# Fitting an antibody to a helix and its neighbouring loops

A surface that mixes charged and greasy side chains poses a double problem: a binder must cover the nonpolar atoms without stranding charges away from water. The site studied here, on an MPN domain-containing protein from Leptospirillum, was such a surface. Lysine and arginine shared a helix with phenylalanine and leucine, while nearby loops offered an aspartate and exposed backbone.

Target sequence, possibly one domain of the protein: MANESPQPIFFSMALYQSIVAHARSVHPEECCGLIASDQKGTPVRVIPMTNTLHSPVRYQMDPKEQFSVGKSLRLDGLSLWGIYHSHSISEAYPSVVDVNLAYYPDLFYLITSPVTTPPSLRMFQIKDGKITEVPLIVKEDD

The binder was an antibody Fv, numbered sequentially along each chain.

Starting sequences: VH: QVQLVQSGAEVKKPGASVKVSCKAFGYTFTDHFMHWVRQAPGQGLEWVGWIEPEEGNTRYAQKFQGRVTMTRDTSISTAYMELSRLRSDDTAVYYCARDPSDFRPRLDSWGQGTMVTVSS VL: DIQMTQSPSSVSASVGDRVTIACQASQYIIQKLNWYQQRPGKAPQLLIYAASSLQSGVPSRFSGSGSGTDFTLTINSLQPEDFATYYCQQTFQVRTTFGGGTKLEIK

The two are predicted to dock like this:
């Protein structure tokens, strides 16, 4: 049954490393991308997306890529689970802009930041302007 | 102005097959999934399956697996659903419905429905 | 497959009333839930998707809420055209399923 409060979500080391590698590859621009789950709700795939703004402080996913990924996920039997982006110089916490542009209350929002070593990855639900952090635990050997 | 126009009502005997068509207007047919949903008289909605029209990939509800085939003709923007080995409890209105191929699956445009009656 | 349970199966209400309709999923579906309206003799029409996003052209008196397994459709200030049957649908799995429906009748 559903939980009344946030429970930790487990992430494989491979998923974490994929997000961090993507952020590094476009630094100091923000990266963005999607995370898909299997039909049990387990996150299983990181999908890097093009940030069309090419900006160190904002992101916007390529609309053509969004369309293509949406079709591909359905065909692969996967569900869209989350959206991630990077912050280049601030902590991994939603900015006012991130909150104002959180158009998908049905997804988890993940932010990675290089401010700490190793880079942080934090997860949030954003609904009606309210931020709720969801504990994210990265597991070895996945 | 998305519009889905379905073929006319069908009366069939048990054991026969029926093929319902759904012609799409007002959008690029190959860009969106097409679902089929049925509704028996006085009953609720029951998902039958979908077809992805560009490649022709399909997914069916378990209870219809082996009896339903969904196809399309992209040159005339038309989807088809064929149901075989009909029985009386297949009597229903069959709808086609469009699903935008984005991150939020939904049936945002529906055909007018096709009544299929299975009786002896 | 995920079972969707709607309650009540029917409700009687008057024009101007506030009505709530519930939908419960047999497992966690995040917010991957849609609501449809079906007027007698007509095809269903999408009202709400992703639990709370209002479809274009749908009056603002309709709203959706919920997450996880428990979801609610709310109609504020009921209008004569709102007397219809309402269905929820989970889209968490590829094999999507509908609730059994809630019939909203005029008192």
């Amino acid at each position: 049954m559903a939980n009344e409060s946030p429970q930790p979500i487990f992430f494989s080391m491979a998923l974490y490393q994929s997000i961090v590698a993507h952020a590094r590859s476009v630094h100091p621009e923000e990266c963005c991308g999607l995370i898909a789950s299997d039909q049990k709700g387990t996150p299983v795939r990181v999908i890097p997306m093009t940030n069309t703004l090419h900006s160190p402080v904002r992101y916007q996913m390529d609309p053509k890529e969004q369309f293509s990924v949406g079709k591909s996920l359905r065909l692969d039997g996967l569900s869209l689970w989350g959206i991630y982006h990077s912050h280049s110089i601030s902590e991994a916490y939603p900015s006012v802009v991130d909150v104002n542009l959180a158009y998908y209350p049905d997804l988890f929002y993940l932010i990675t930041s290089p401010v700490t070593t190793p880079p942080s990855l934090r997860m949030f639900q954003i609904k009606d302007g309210k931020i709720t952090e969801v504990p994210l635990i990265v597991k070895e050997d996945d | 102005q998305v519009q889905l126009v379905q073929s006319g009502a069908e009366v069939k005997k048990p054991g026969a097959s029926v093929k319902v068509s759904c012609k799409a207007f007002g959008y690029t047919f190959t860009d969106h999934f097409m679902h089929w949903v049925r509704q028996a008289p006085g009953q609720g909605l029951e998902w039958v399956g979908w077809i992805e029209p560009e490649e022709g990939n399909t997914r069916y509800a378990q209870k219809f697996q082996g009896r339903v085939t969904m196809t399309r003709d992209t040159s005339i923007s038309t989807a088809y659903m064929e149901l075989s080995r009909l029985r009386s409890d297949d009597t229903a209105v069959y709808y086609c419905a469009r699903d935008p191929s984005d991150f939020r699956p939904r049936l945002d445009s529906w055909g007018q429905g096709t009544m299929v009656t299975v009786s002896s | 497959d995920i079972q969707m349970t709607q309650s009540p199966s029917s409700v009687s209400a008057s024009v101007g009333d506030r009505v709530t309709i519930a939908c419960q999923a047999s497992q966690y579906i995040i917010q991957k839930l849609n609501w449809y309206q079906q007027r007698p003799g007509k095809a269903p029409q999408l009202l709400i998707y992703a639990a709370s996003s209002l479809q274009s052209g749908v009056p603002s008196r309709f709203s959706g809420s919920g997450s996880g397994t428990d979801f609610t459709l709310t109609i504020n200030s009921l209008q004569p055209e709102d007397f219809a049957t309402y269905y929820c649908q989970q889209t968490f799995q590829v094999r999507t399923t509908f609730g059994g429906g809630t019939k909203l009748e005029i008192k």

All structures and binding changes came from a computational model that predicted and assessed the interfaces; none was measured. Each variant was made from, and compared with, the best design so far, called the template.

## The helix face and the loop beside it

With heavy-chain aspartate 102 to tryptophan's smaller aromatic relative, tyrosine, the binder was predicted to bind far more avidly. In CDR-H3, the aspartate had offered only a backbone hydrogen bond to target Arg74. Tyrosine kept that bond and lay against Phe67, Gly70 and Lys71 on the target helix. Glycine leaves a hollow in a helix surface, which the flat ring plausibly covered. Heavy-chain Trp50 and Ser101 also gained contacts with target Arg74. This variant became the template.

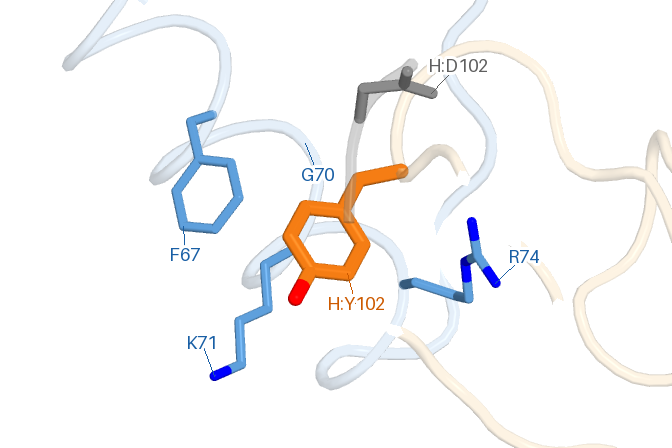
Heavy-chain aspartate 102 (gray) to tyrosine (orange), with target Phe67, Gly70, Lys71 and Arg74 in blue. Throughout, dashed lines are the polar contacts of just the one model drawn; only those that persist from model to model count as bonds in the text.

Per the model, light-chain glutamine 31 to tyrosine probably lowered affinity sharply. Both residues, in CDR-L1, touched target Pro105, Asp106 and Lys127, so the ring found no new partner. Elsewhere, hydrogen bonds to the backbone of target Leu75 and Gln39 disappeared, suggesting that the added bulk shifted how the antibody sat.

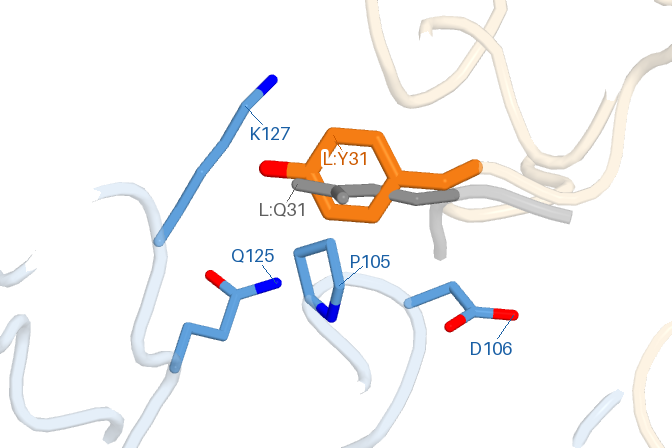
Light-chain glutamine 31 to tyrosine, with target Pro105, Asp106, Gln125 and Lys127.

The computed outcome of heavy-chain phenylalanine 33 to serine was essentially no change in engagement, and the template stayed. This CDR-H1 ring had rested on target Lys71, Arg74 and Leu75, whereas serine only grazed Arg74. Heavy-chain Tyr102 now packed against target Arg74, and heavy-chain Arg59 against target Leu75, perhaps making up for the missing ring.

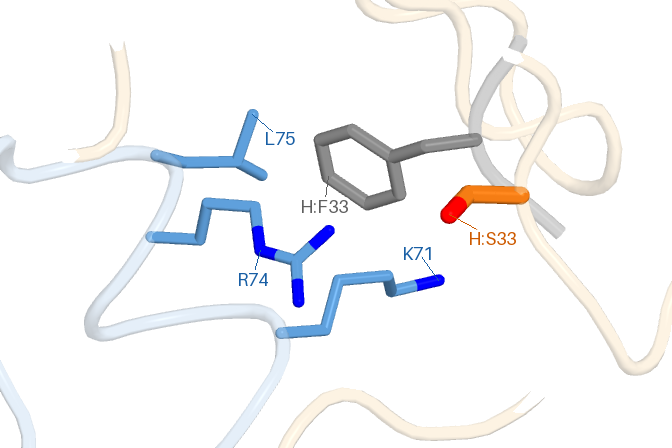
Heavy-chain phenylalanine 33 to serine, with target Lys71, Arg74 and Leu75.

With heavy-chain tryptophan 50 to leucine, the binder was expected to hold the target much less tightly. The broad indole in CDR-H2 had covered target Arg74 and Leu75. Leucine scarcely reached the former and lost the latter, so being hydrophobic was apparently not enough without the reach.

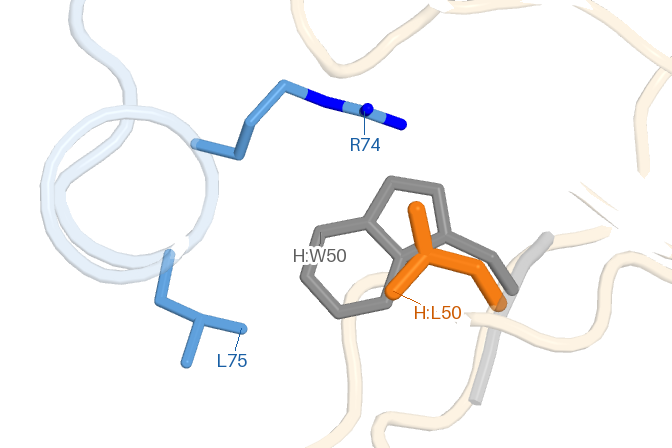
Heavy-chain tryptophan 50 to leucine, with target Arg74 and Leu75.

The model indicated that light-chain serine 52 to tryptophan probably reduced affinity. Serine, in CDR-L2, had merely brushed target Lys127, while tryptophan leaned on both that lysine and Pro105. However, light-chain Ser67 lost its hydrogen bond to target Gln125, and heavy-chain Trp50 came away from target Arg74. The new packing seemed to cost more than it supplied.

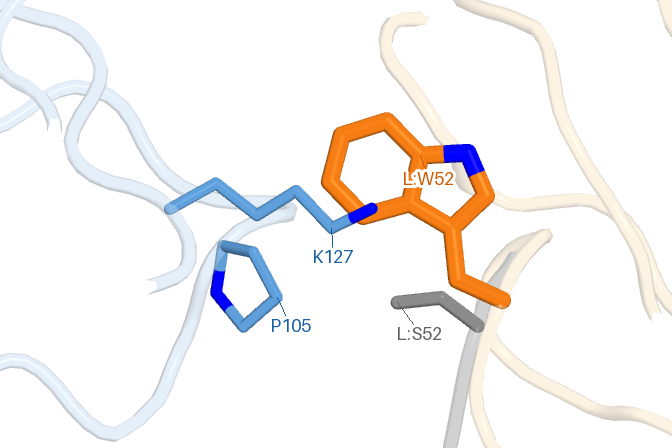
Light-chain serine 52 to tryptophan, with target Pro105 and Lys127.

## Around target Arg74

For heavy-chain tyrosine 102 to arginine, the predicted outcome was a loss of binding. Arginine still touched target Phe67 but gave up Gly70, Lys71 and the backbone hydrogen bond to Arg74. A flexible cation was probably a poor substitute for a ring beside two positive target residues.

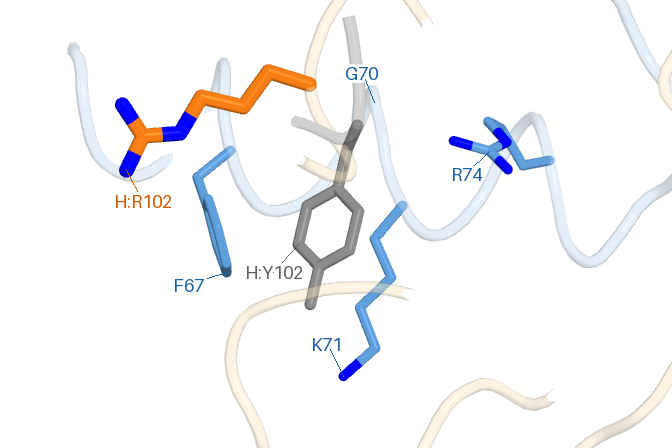
Heavy-chain tyrosine 102 to arginine, with target Phe67, Gly70, Lys71 and Arg74.

With heavy-chain aspartate 99 to glycine, the modelled binder bound far less avidly. The CDR-H3 aspartate had formed a salt bridge with target Arg74, and glycine made no lasting contact. Heavy-chain Trp50, Ser101 and Pro105 also lost their contacts with that arginine. The carboxylate may have held it in place for these neighbours, although glycine could also have loosened the loop.

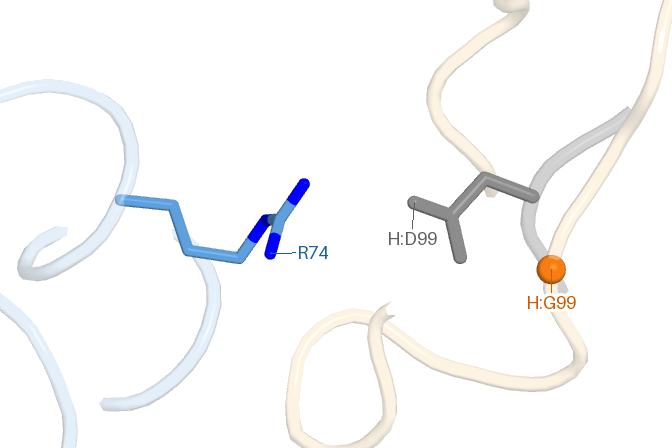
Heavy-chain aspartate 99 to glycine, with target Arg74.

Per the model, heavy-chain phenylalanine 33 to leucine probably boosted affinity. Leucine let go of target Lys71 and Leu75 but stayed against Arg74, on which heavy-chain Tyr102 now packed too. Serine had allowed that same tyrosine contact with no net benefit, so a medium-sized side chain may have made room while keeping some useful nonpolar bulk. The mutation was carried forward.

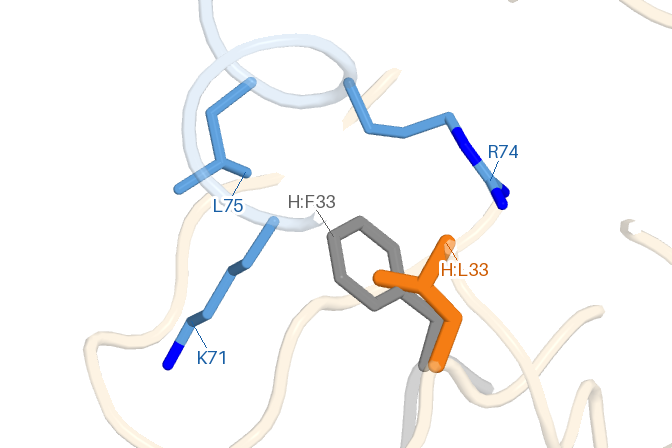
Heavy-chain phenylalanine 33 to leucine, with target Lys71, Arg74 and Leu75.

The outcome of heavy-chain leucine 33 to isoleucine was no appreciable change in predicted engagement. Both isomers rested against target Arg74, suggesting that the position of the branch mattered little. The template kept leucine.

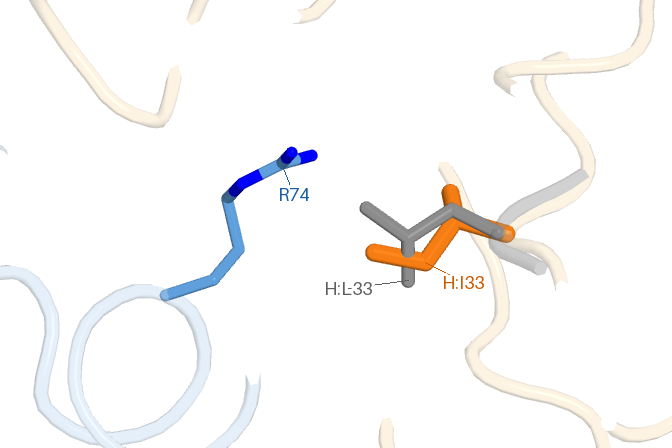
Heavy-chain leucine 33 to isoleucine, with target Arg74.

With heavy-chain tyrosine 102 to tryptophan, computed binding became much weaker. Tryptophan met the same target residues, Phe67, Gly70, Lys71 and Arg74, but the backbone hydrogen bond to Arg74 was gone. Heavy-chain Leu33 also parted from that arginine, and light-chain Lys32 lost a hydrogen bond to the backbone of target Asp106. The larger ring may have fitted only by displacing its loop.

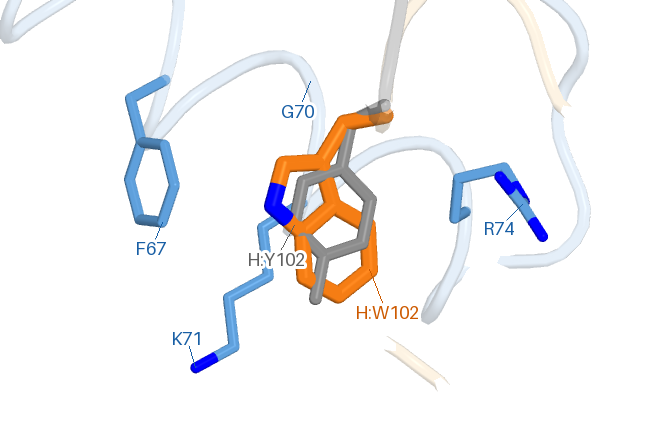
Heavy-chain tyrosine 102 to tryptophan, with target Phe67, Gly70, Lys71 and Arg74.

## The target's Gln39 loop and the helix margin

According to the model, light-chain phenylalanine 92 to leucine probably raised affinity. In CDR-L3, phenylalanine had contacted target Gly41 and Ser79. Leucine kept the backbone hydrogen bond to Ser79 and settled along target Gln39, Lys40 and Gly41, while light-chain Tyr28 and Ile30 also reached that glycine. The smaller side chain plausibly let the loops approach more closely. Some heavy-chain contacts lapsed, including that of Leu33 with target Arg74, but this variant became the template.

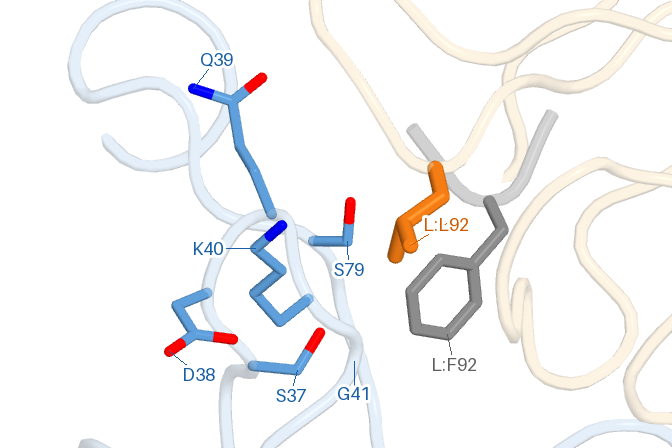
Light-chain phenylalanine 92 to leucine, with target Ser37 through Gly41 and Ser79.

The predicted result of heavy-chain histidine 35 to tryptophan was about the same engagement as before. Either side chain only skimmed target Arg74, so the larger ring added no real contact, and histidine was retained.

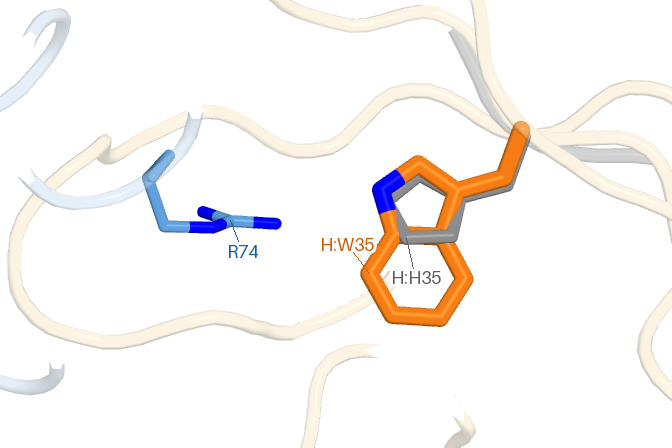
Heavy-chain histidine 35 to tryptophan, with target Arg74.

With light-chain glutamine 93 to tyrosine, the binder was expected to bind less avidly. This CDR-L3 glutamine had both touched target Gln39 and hydrogen-bonded to its backbone. Tyrosine preserved only the packing, and a new hydrogen bond between light-chain Ser52 and target Lys127 apparently did not compensate.

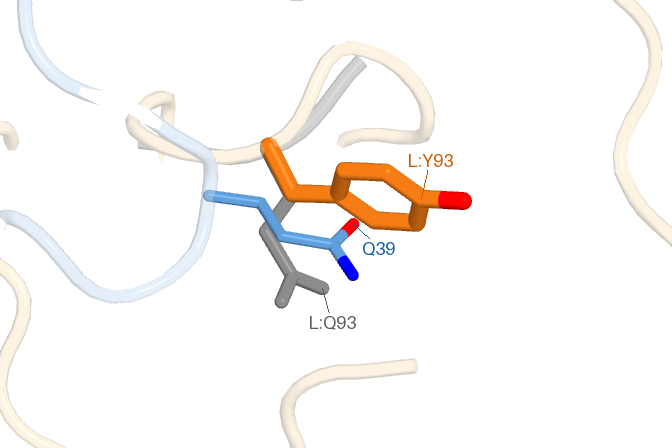
Light-chain glutamine 93 to tyrosine, with target Gln39.

Per the model, light-chain tyrosine 28 to glutamine probably left affinity much as it was. The CDR-L1 ring had lain against target Gly41, whereas glutamine made only glancing contact with Lys40 and Gly41. That ring contact thus seemed to contribute little, and the template was unchanged.

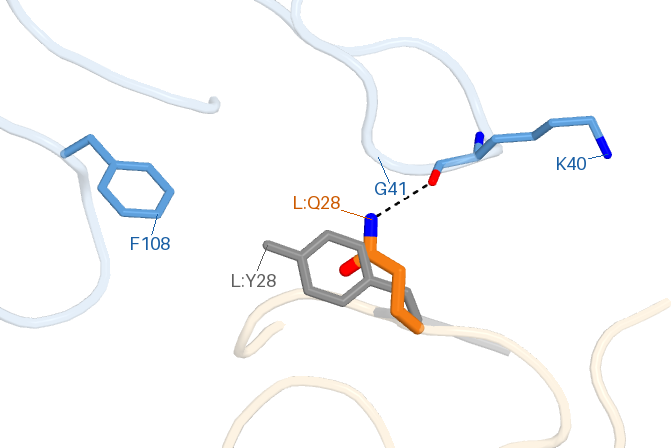
Light-chain tyrosine 28 to glutamine, with target Lys40, Gly41 and Phe108.

## The whole interface

The best design combined heavy-chain aspartate 102 to tyrosine, heavy-chain phenylalanine 33 to leucine and light-chain phenylalanine 92 to leucine. It was predicted to bind far better than the starting antibody, and its interface was modelled with confidence.

Final sequences: VH: QVQLVQSGAEVKKPGASVKVSCKAFGYTFTDHLMHWVRQAPGQGLEWVGWIEPEEGNTRYAQKFQGRVTMTRDTSISTAYMELSRLRSDDTAVYYCARDPSYFRPRLDSWGQGTMVTVSS VL: DIQMTQSPSSVSASVGDRVTIACQASQYIIQKLNWYQQRPGKAPQLLIYAASSLQSGVPSRFSGSGSGTDFTLTINSLQPEDFATYYCQQTLQVRTTFGGGTKLEIK

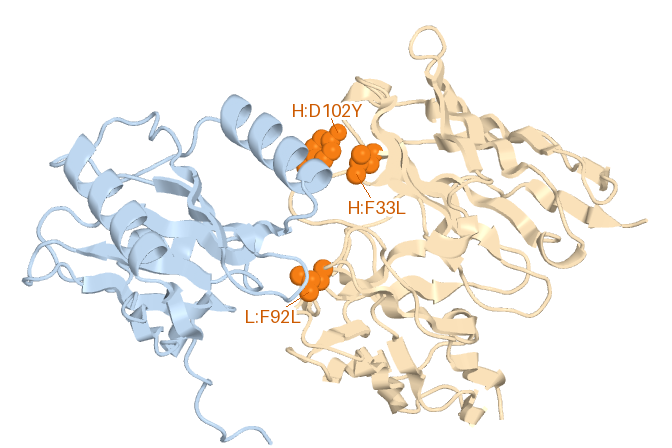
The final complex, with the target in pale blue, the binder in pale orange and the side chains that differ from the start as orange spheres.

The predictions favored a heavy chain that surrounded target Arg74 and covered its helix. That meant a carboxylate at heavy-chain position 99, a broad tryptophan at 50, a medium aliphatic residue at 33 and tyrosine at 102, the only residue tried there that combined wide packing with the backbone hydrogen bond. Heavy-chain Glu52 and Glu54 paired with target Lys71, and heavy-chain Arg104 with target Asp106, though no variant tested these salt bridges.

Along the target's Gln39 loop, the predictions favored leucine at light-chain position 92 and a hydrogen-bonding glutamine at 93. Heavy-chain position 35 and light-chain position 28 each tolerated the one substitution tried. The changes to avoid were large aromatics at light-chain positions 31, 52 and 93, arginine or tryptophan at heavy-chain position 102, and trimming heavy-chain Trp50 or Asp99. Added bulk improved predicted binding only where it covered new surface and left the existing hydrogen bonds intact.